Interviewer: The site on this DUF4440 domain-containing protein mixes charged side chains, hydrophobic patches and exposed backbone. How does a nanobody satisfy them all while repaying the cost of displacing water?

The target is: MMQDLETMLEQRGGERRAALIAQDRHALEDLLADDLIHVHASGAVQNKGEFLTYALEVMRFVDIAQHEAAVRPAGDNGAIVSGAVTTSLMRRATGEQLTSRTFATQVWRRESGGLWRQVAYHATRLP

The starting nanobody is: QVQLVESGGGLVQPGRSLRLSCAASGYTVGSFEHAWYRQAPGKQRELVASIDVEGETYYADSVKGRFTISRDNGKNTVYLQMNSLKPEDTAVYYCNVNNGAYWGQGTQVTVSS

Predicted starting complex, target first:
């Protein structure tokens, strides 16, 4: 059970990172819960629609590296994934490239039909 | 409903300062990227400054060191502080959110002797 959960969330997390880099809106809509809360390292808060606009129209994700992540169950239908993330971004308006290092806590929920979706992402900036 | 209202433009002499304001309603400015663009007569609209959701700023080379973009989340307003103004800064200045999603009406800045 724990090993299966870790494998599942490693796969879903990888799919999310790939979909961000590939700008795959359809995949992202399937990976993110409709009640998503995304909190940036600055404290900025976005819902699902706002995050999708940020990810697909404002920024370009160039690369995302998830460093060793801890996976913990939160009941039968919940999981918490935490770890450092290095993100390379480009601002579409300027072409300026940025690198971000954060510690992120993610909450994933198994929804009807058995599909796991991200319901929260919360980042704190690392030095 | 998203609205952006610019203010603070005017006629000033070279070397003087102006502060432009972009008052937003219908959303929280801290959650989105904002930019100031400008357009002089007969020229293309050009990016002047921007601030992203993380607070990272960008400035066009022509304004670096003279212009500062900032935001005040309590007032839901984005600012452009323009110091040491030059005649070449004469333009209509537009506030923008999320890389062109919404635009303000523009405010005229004229720098002339």
């Amino acid at each position: 059970m724990m090993q299966d959960l870790e494998t599942m969330l490693e796969q879903r997390g990888g799919e999310r990172r790939a979909a961000l880099i590939a700008q795959d809106r359809h995949a992202l809509e399937d990976l993110l819960a409709d009640d998503l809360i995304h909190v940036h390292a600055s404290g900025a808060v976005q819902n699902k629609g706002e995050f999708l606009t940020y990810a697909l129209e404002v920024m370009r994700f160039v690369d995302i590296a998830q460093h060793e992540a801890a996976v913990r169950p939160a009941g039968d239908n919940g999981a918490i994934v935490s770890g450092a993330v290095t993100t390379s971004l480009m601002r579409r308006a300027t072409g300026e490239q940025l690198t971000s290092r954060t510690f992120a806590t993610q909450v994933w929920r198994r929804e009807s039909g058995g599909l796991w979706r991200q319901v929260a992402y919360h980042a704190t900036r690392l030095p | 409903q998203v609205q952006l209202v610019e203010s603070g433009g005017g006629l000033v002499q070279p070397g003087r300062s102006l502060r432009l304001s972009c008052a937003a309603s219908g959303y929280t400015v801290g959650s989105f990227e904002h930019a100031w663009y400008r357009q002089a007569p007969g020229k293309q609209r050009e990016l002047v400054a921007s601030i992203d959701v993380e607070g990272e700023t960008y400035y066009a080379d022509s304004v670096k060191g003279r212009f500062t973009i900032s935001r005040d989340n309590g007032k839901n307003t984005v600012y452009l502080q323009m110091n040491s103004l030059k005649p070449e800064d004469t333009a209509v200045y537009y506030c923008n959110v999320n890389n062109g999603a919404y635009w303000g009406q523009g405010t005229q800045v004229t720098v002339s002797s």

Designer: We can take that mutant by mutant, comparing each with the reference, the best design so far. Every structure and every verdict on binding comes from computation, not measurement. Numbering is sequential along each chain, with no antibody scheme.

Interviewer: Does the binder lose affinity with Ser31Gly, in CDR1?

Designer: Yes, a large loss is predicted. Ser31 hydrogen-bonds to the backbone of target Val45, and its own backbone bonds to target Gln46. With glycine, no reliable binding mode emerges, perhaps because the loop becomes too flexible.

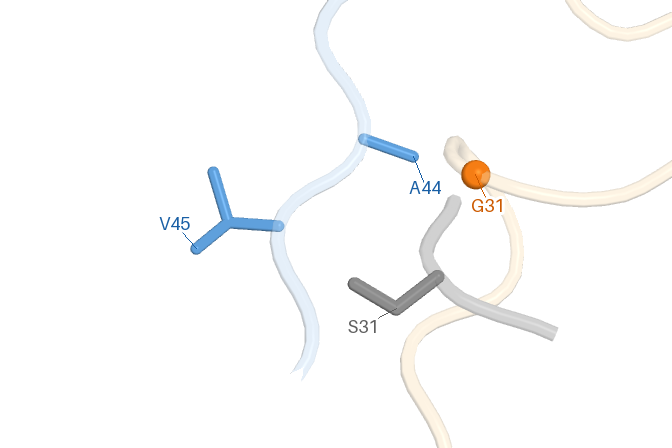
Ser31Gly, with the old residue in gray, the new in orange, and target Ala44 and Val45 in blue. Throughout, dashed lines are the polar contacts of just the one model drawn; the text follows the consensus of the predictions, so the two can differ.

Interviewer: What happens to binding with Gly30Val/Glu33Arg/Ser50Ala, across CDR1 and CDR2?

Designer: It is predicted to fall sharply, leaving no trustworthy pose. Gly30 only grazes target Ala44, but Glu33 rests on target Val58 and forms a salt bridge with target Arg91, to which Ser50 hydrogen-bonds. Placing arginine opposite arginine is a plausible cause, though the swaps aren't separated.

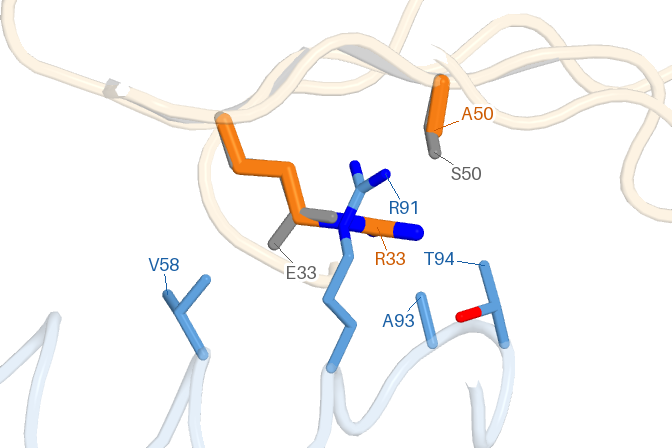
Glu33Arg and Ser50Ala laid onto the reference pose, near target Val58 and Arg91.

Interviewer: In your opinion, does Asn99Phe, in CDR3, push affinity up or down?

Designer: Far down, by prediction. Asn99 hydrogen-bonds to the backbone of target Glu57 and lies against target Ala93. The mutant can't be placed confidently; phenylalanine's side chain cannot make that bond and may be too bulky.

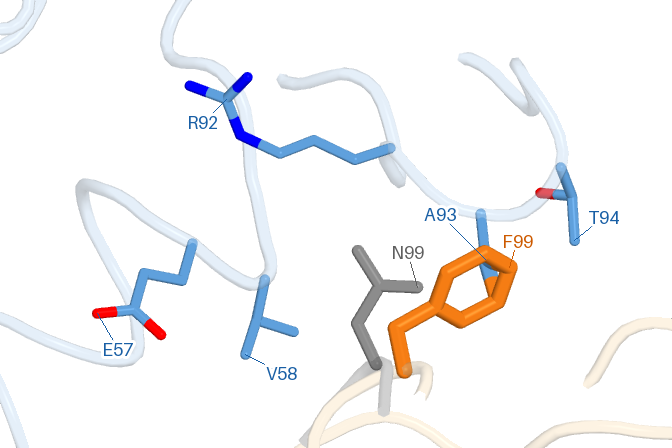
Asn99Phe beside target Glu57, Arg92 and Ala93.

Interviewer: Could you help me understand how the neighbouring swap, Asn98Phe, affects recognition?

Designer: Modelled recognition suffers badly. Asn98 nestles against Thr53 and Val58 on a target helix. A ring may not fit there, although the mutant's pose is too uncertain to show a clash.

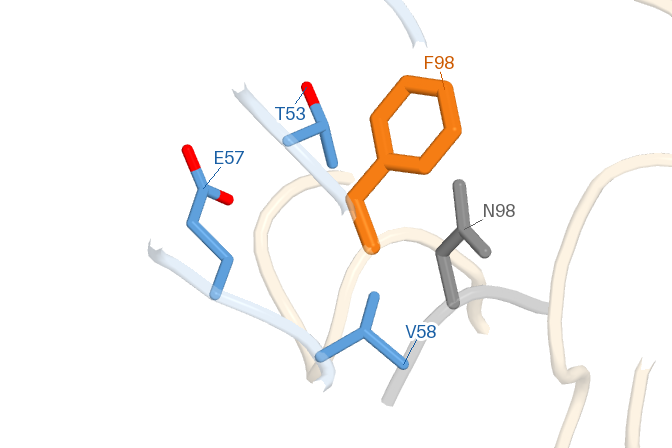
Asn98Phe beside target Thr53, Glu57 and Val58.

Interviewer: Does the Ser31Arg mutant lose affinity?

Designer: Yes, predicted affinity drops steeply, and no convincing complex forms. Serine sits close to the target strand carrying Val45 and Gln46, where a long, charged side chain is probably hard to accommodate.

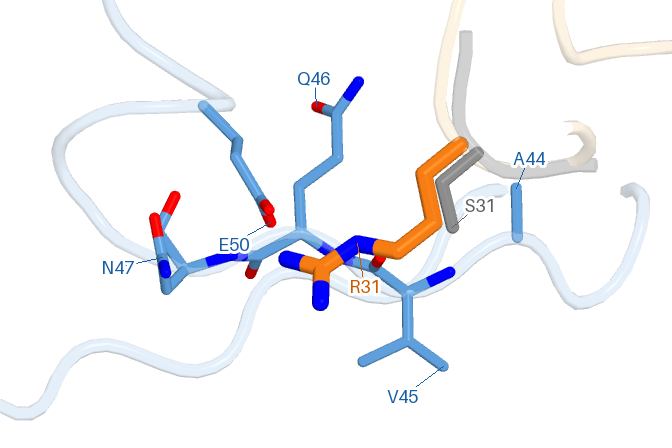
Ser31Arg laid onto the reference pose, near target Val45, Gln46 and Glu50.

Interviewer: What happens to binding with Ser50Ala/Tyr58Trp/Asn99Asp?

Designer: It is expected to go down a long way. In the reference, Ser50 bonds to target Arg91, Tyr58 in CDR2 leans on target Thr94, and Asn99 bonds to the backbone of target Glu57. Aspartate cannot donate a hydrogen bond as asparagine does, but without a dependable pose I can't single out one swap.

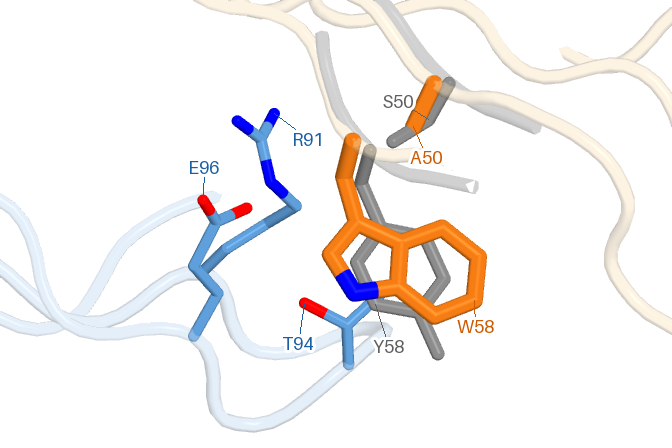
Tyr58Trp and Ser50Ala beside target Arg91, Thr94 and Glu96.

Interviewer: Would you say Gly55Glu, in CDR2, pushes affinity up or down?

Designer: Up, in the prediction, so this mutant becomes the reference. Neither residue keeps a consistent contact with the target, so the contacts don't explain the gain.

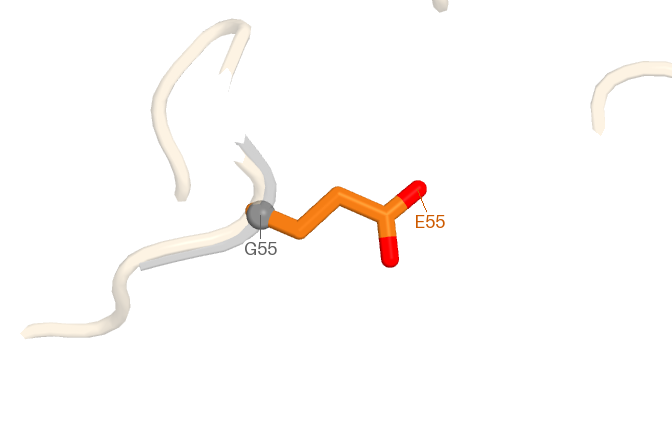
Gly55Glu, with no target residue near enough to draw.

Interviewer: I wonder how Val53Ala/Glu56Tyr/Asn99His affects recognition.

Designer: Predicted recognition suffers greatly, and the binder's placement becomes uncertain. In CDR2, Val53 fits against target His40 and Tyr54 and bonds through its backbone to target Ser42. Glu56 touches target Leu98, its backbone bonding to target Arg91, while Asn99 meets target Ala93. Trimming valine could leave a gap, though any of the swaps may contribute.

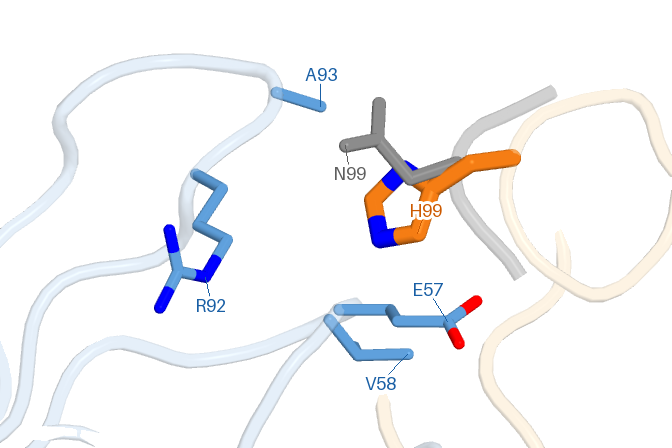
Asn99His beside target Glu57, Arg92 and Ala93.

Interviewer: Does Ser31Asn cost affinity?

Designer: No, it gains predicted affinity and joins Gly55Glu in the reference. Asparagine preserves the hydrogen bonds to target Val45 and Gln46 and adds packing against target Ala44 and Val45. A modestly larger polar group seems to fit this strand more closely.

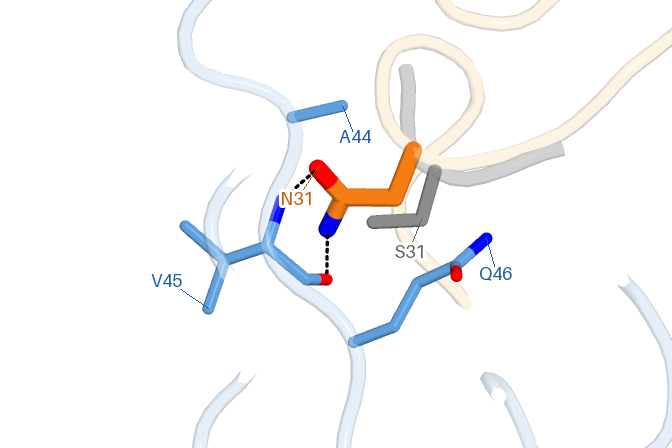
Ser31Asn beside target Ala44, Val45 and Gln46.

Interviewer: What becomes of binding with Glu54Gln, in CDR2?

Designer: Computed binding plunges, with no credible pose remaining. Glu54 bonds to the backbone of target Ala41 and Ser42 and forms a salt bridge with target Arg125. Glutamine is nearly the same shape but neutral, which suggests that the charge matters.

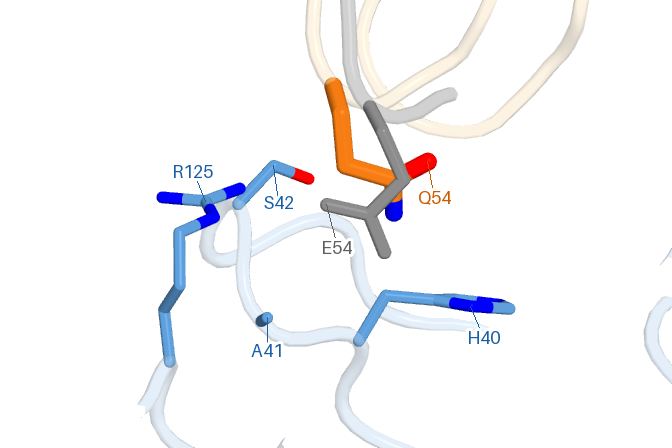
Glu54Gln laid onto the reference pose, near target Ala41, Ser42 and Arg125.

Interviewer: I'd welcome your view on Val53Pro/Glu56Trp/Asn99Leu: affinity up or down?

Designer: Down heavily, as modelled. The reference residues engage, respectively, target His40, Ser42 and Tyr54; target Arg91; and target Glu57 and Ala93. Proline removes a backbone hydrogen-bond donor and leucine a side-chain amide. Either might hurt, but the pose is unresolved and no swap is isolated.

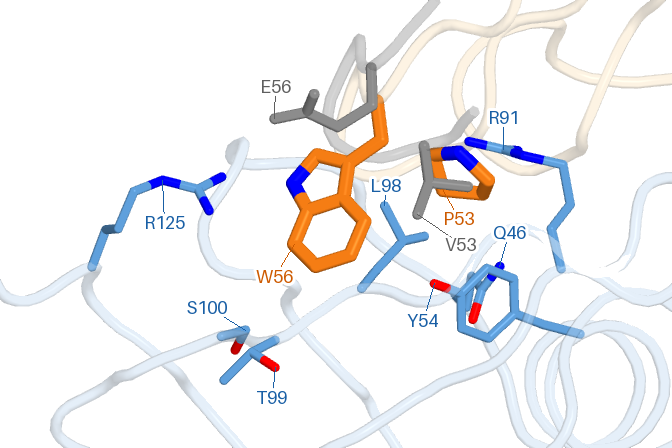
Val53Pro and Glu56Trp amid target Tyr54, Arg91, Leu98 and Ser100.

Interviewer: Help me understand what Tyr58Thr does to recognition.

Designer: It suffers severely in the prediction, which offers no firm binding mode. Threonine keeps a hydroxyl but is probably too short to replace the tyrosine ring against target Thr94.

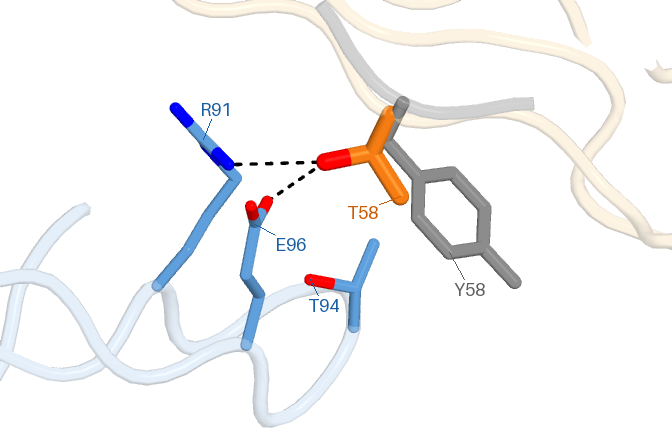
Tyr58Thr beside target Arg91, Thr94 and Glu96.

Interviewer: Does the Phe32His/Ser50Ile/Glu56Trp mutant lose affinity?

Designer: No, a large gain is predicted, and it becomes the reference. In CDR1, His32 keeps phenylalanine's contact with target Glu50 and adds a hydrogen bond to it. Binder Ile50 packs against target Arg91 where serine hydrogen-bonded. Trp56 gives up a backbone bond to that arginine and lies on target Leu98 and Ser100.

Elsewhere, binder Asp52 gains packing with target Met59, and binder Glu54 with target His40. Binder Asn31 loses its packing on target Val45, and Glu54 its bond to target Ala41. Burying more nonpolar surface while giving a carboxylate a polar partner may explain the gain, but credit belongs to the swaps together.

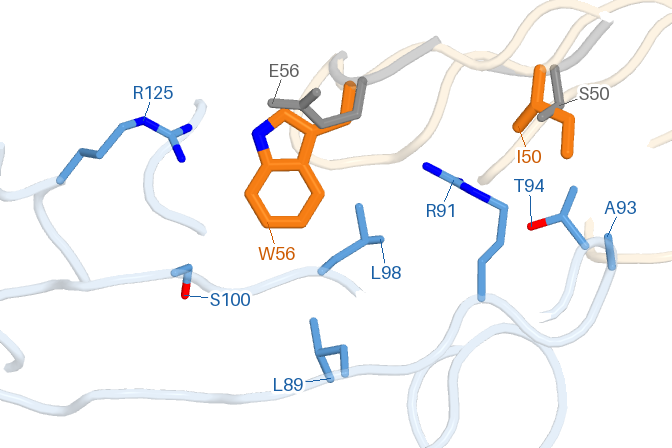
Glu56Trp and Ser50Ile amid target Arg91, Leu98 and Ser100.

Interviewer: What happens to binding with Gly30Gln/Asp52Lys/Asn99Ser?

Designer: It is predicted to weaken greatly, and the complex is no longer well defined. Asp52, in CDR2, touches target Met59 and forms a salt bridge with target Arg91, which lysine would probably repel. Enlarging Gly30 near target Ala44, or shortening Asn99 near target Glu57, could also contribute.

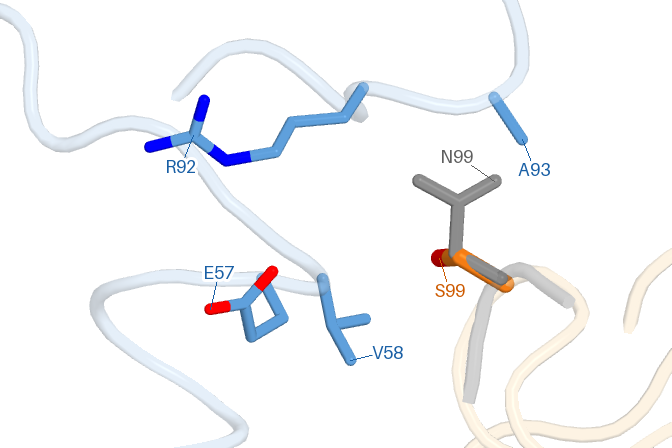
Asn99Ser laid onto the reference pose, near target Glu57 and Ala93.

Interviewer: Do you think Asn31Pro pushes affinity up or down?

Designer: Neither, it seems from the prediction, so the reference keeps Asn31. The backbone bond to target Gln46 survives, while the bond to target Val45 goes. So do binder His32's bond to target Glu50 and binder Trp56's contact with target Ser100. Proline's rigidity may offset those losses, which would fit glycine's poor showing.

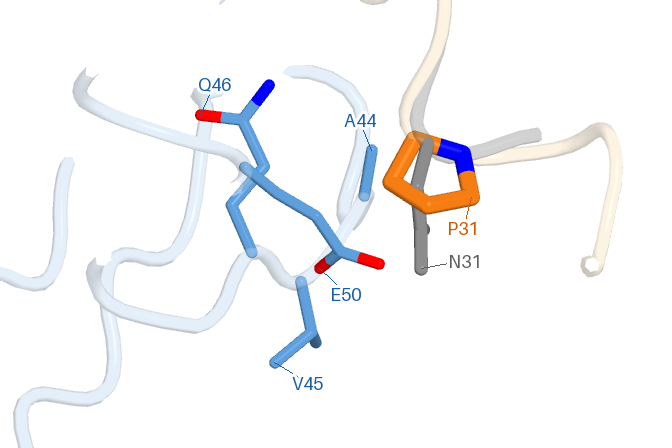
Asn31Pro beside target Val45, Gln46 and Glu50.

Interviewer: Could you explain how Tyr58His affects recognition?

Designer: Modelled recognition looks essentially the same, and Tyr58 stays. Histidine still rests on target Thr94 and adds a hydrogen bond to target Glu96. A ring seems sufficient, and the new bond may only replace one with water.

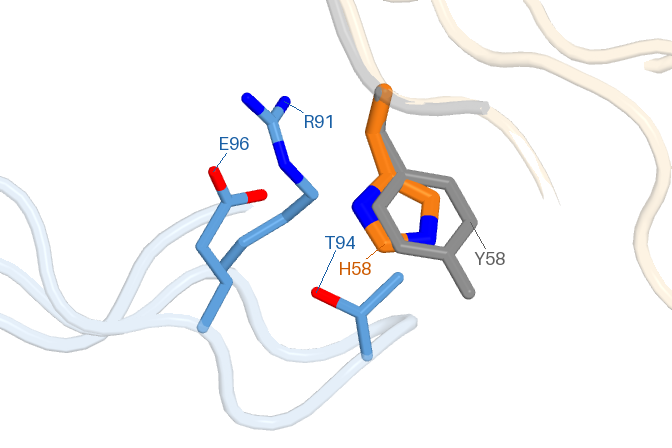
Tyr58His beside target Arg91, Thr94 and Glu96.

Interviewer: Does Ile50Ser/Glu54Asp/Asn99Asp lose affinity?

Designer: Yes, the predicted loss is large. Ser50 trades packing on target Arg91 for a hydrogen bond. Asp54 holds target His40 and Ser42 and adds a bond to target Ala41, but the salt bridge to target Arg125 is gone. Asp99 still touches target Ala93 without bonding to target Glu57.

Binder Asp52 also loses its salt bridge, and Trp56 its contact with target Ser100, although binder Asn31 gains contacts with target Gln46 and Glu50. The lost charge pairs may outweigh the additions, but no swap can be blamed alone.

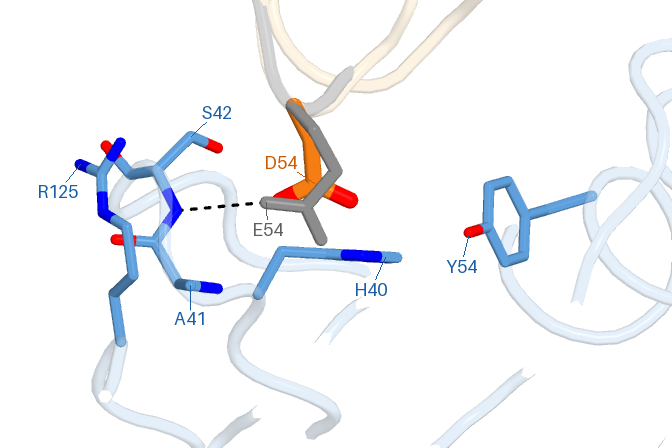
Glu54Asp beside target His40, Ala41, Ser42 and Arg125.

Interviewer: Which design is best overall?

Designer: The one carrying Ser31Asn/Phe32His/Ser50Ile/Gly55Glu/Glu56Trp. It has a confidently modelled interface and is predicted to bind far better than the start.

Its sequence is: QVQLVESGGGLVQPGRSLRLSCAASGYTVGNHEHAWYRQAPGKQRELVAIIDVEEWTYYADSVKGRFTISRDNGKNTVYLQMNSLKPEDTAVYYCNVNNGAYWGQGTQVTVSS

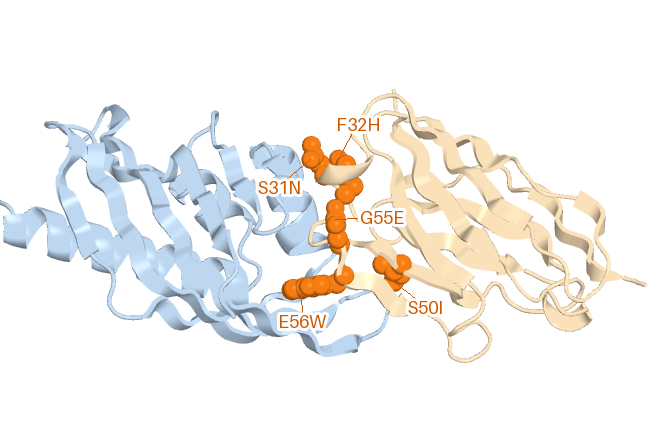
The final complex, with the target pale blue, the binder pale orange, and side chains that differ from the start as orange spheres.

Interviewer: What does this target want from a binder?

Designer: The predictions favor acids facing its arginines: binder Glu33 and Asp52 for target Arg91, and binder Glu54 for target Arg125, where charge and probably reach matter. Around them, they favor packing from binder Val53 on target His40 and Tyr54, and a ring at binder position 58 on target Thr94. Polar His32, aliphatic Ile50 and aromatic Trp56 are favored in the binder as a set, and Glu55 helps without an evident contact.

Binder position 31 does best with something compact, asparagine or proline, against the target strand. In CDR3, the predictions favor keeping the small amides of Asn98 and Asn99 beside the target helix. They argue against glycine or arginine at 31, phenylalanine at 98 or 99, glutamine at 54 and threonine at 58, and, on the evidence of combined swaps only, against positive charges facing target Arg91.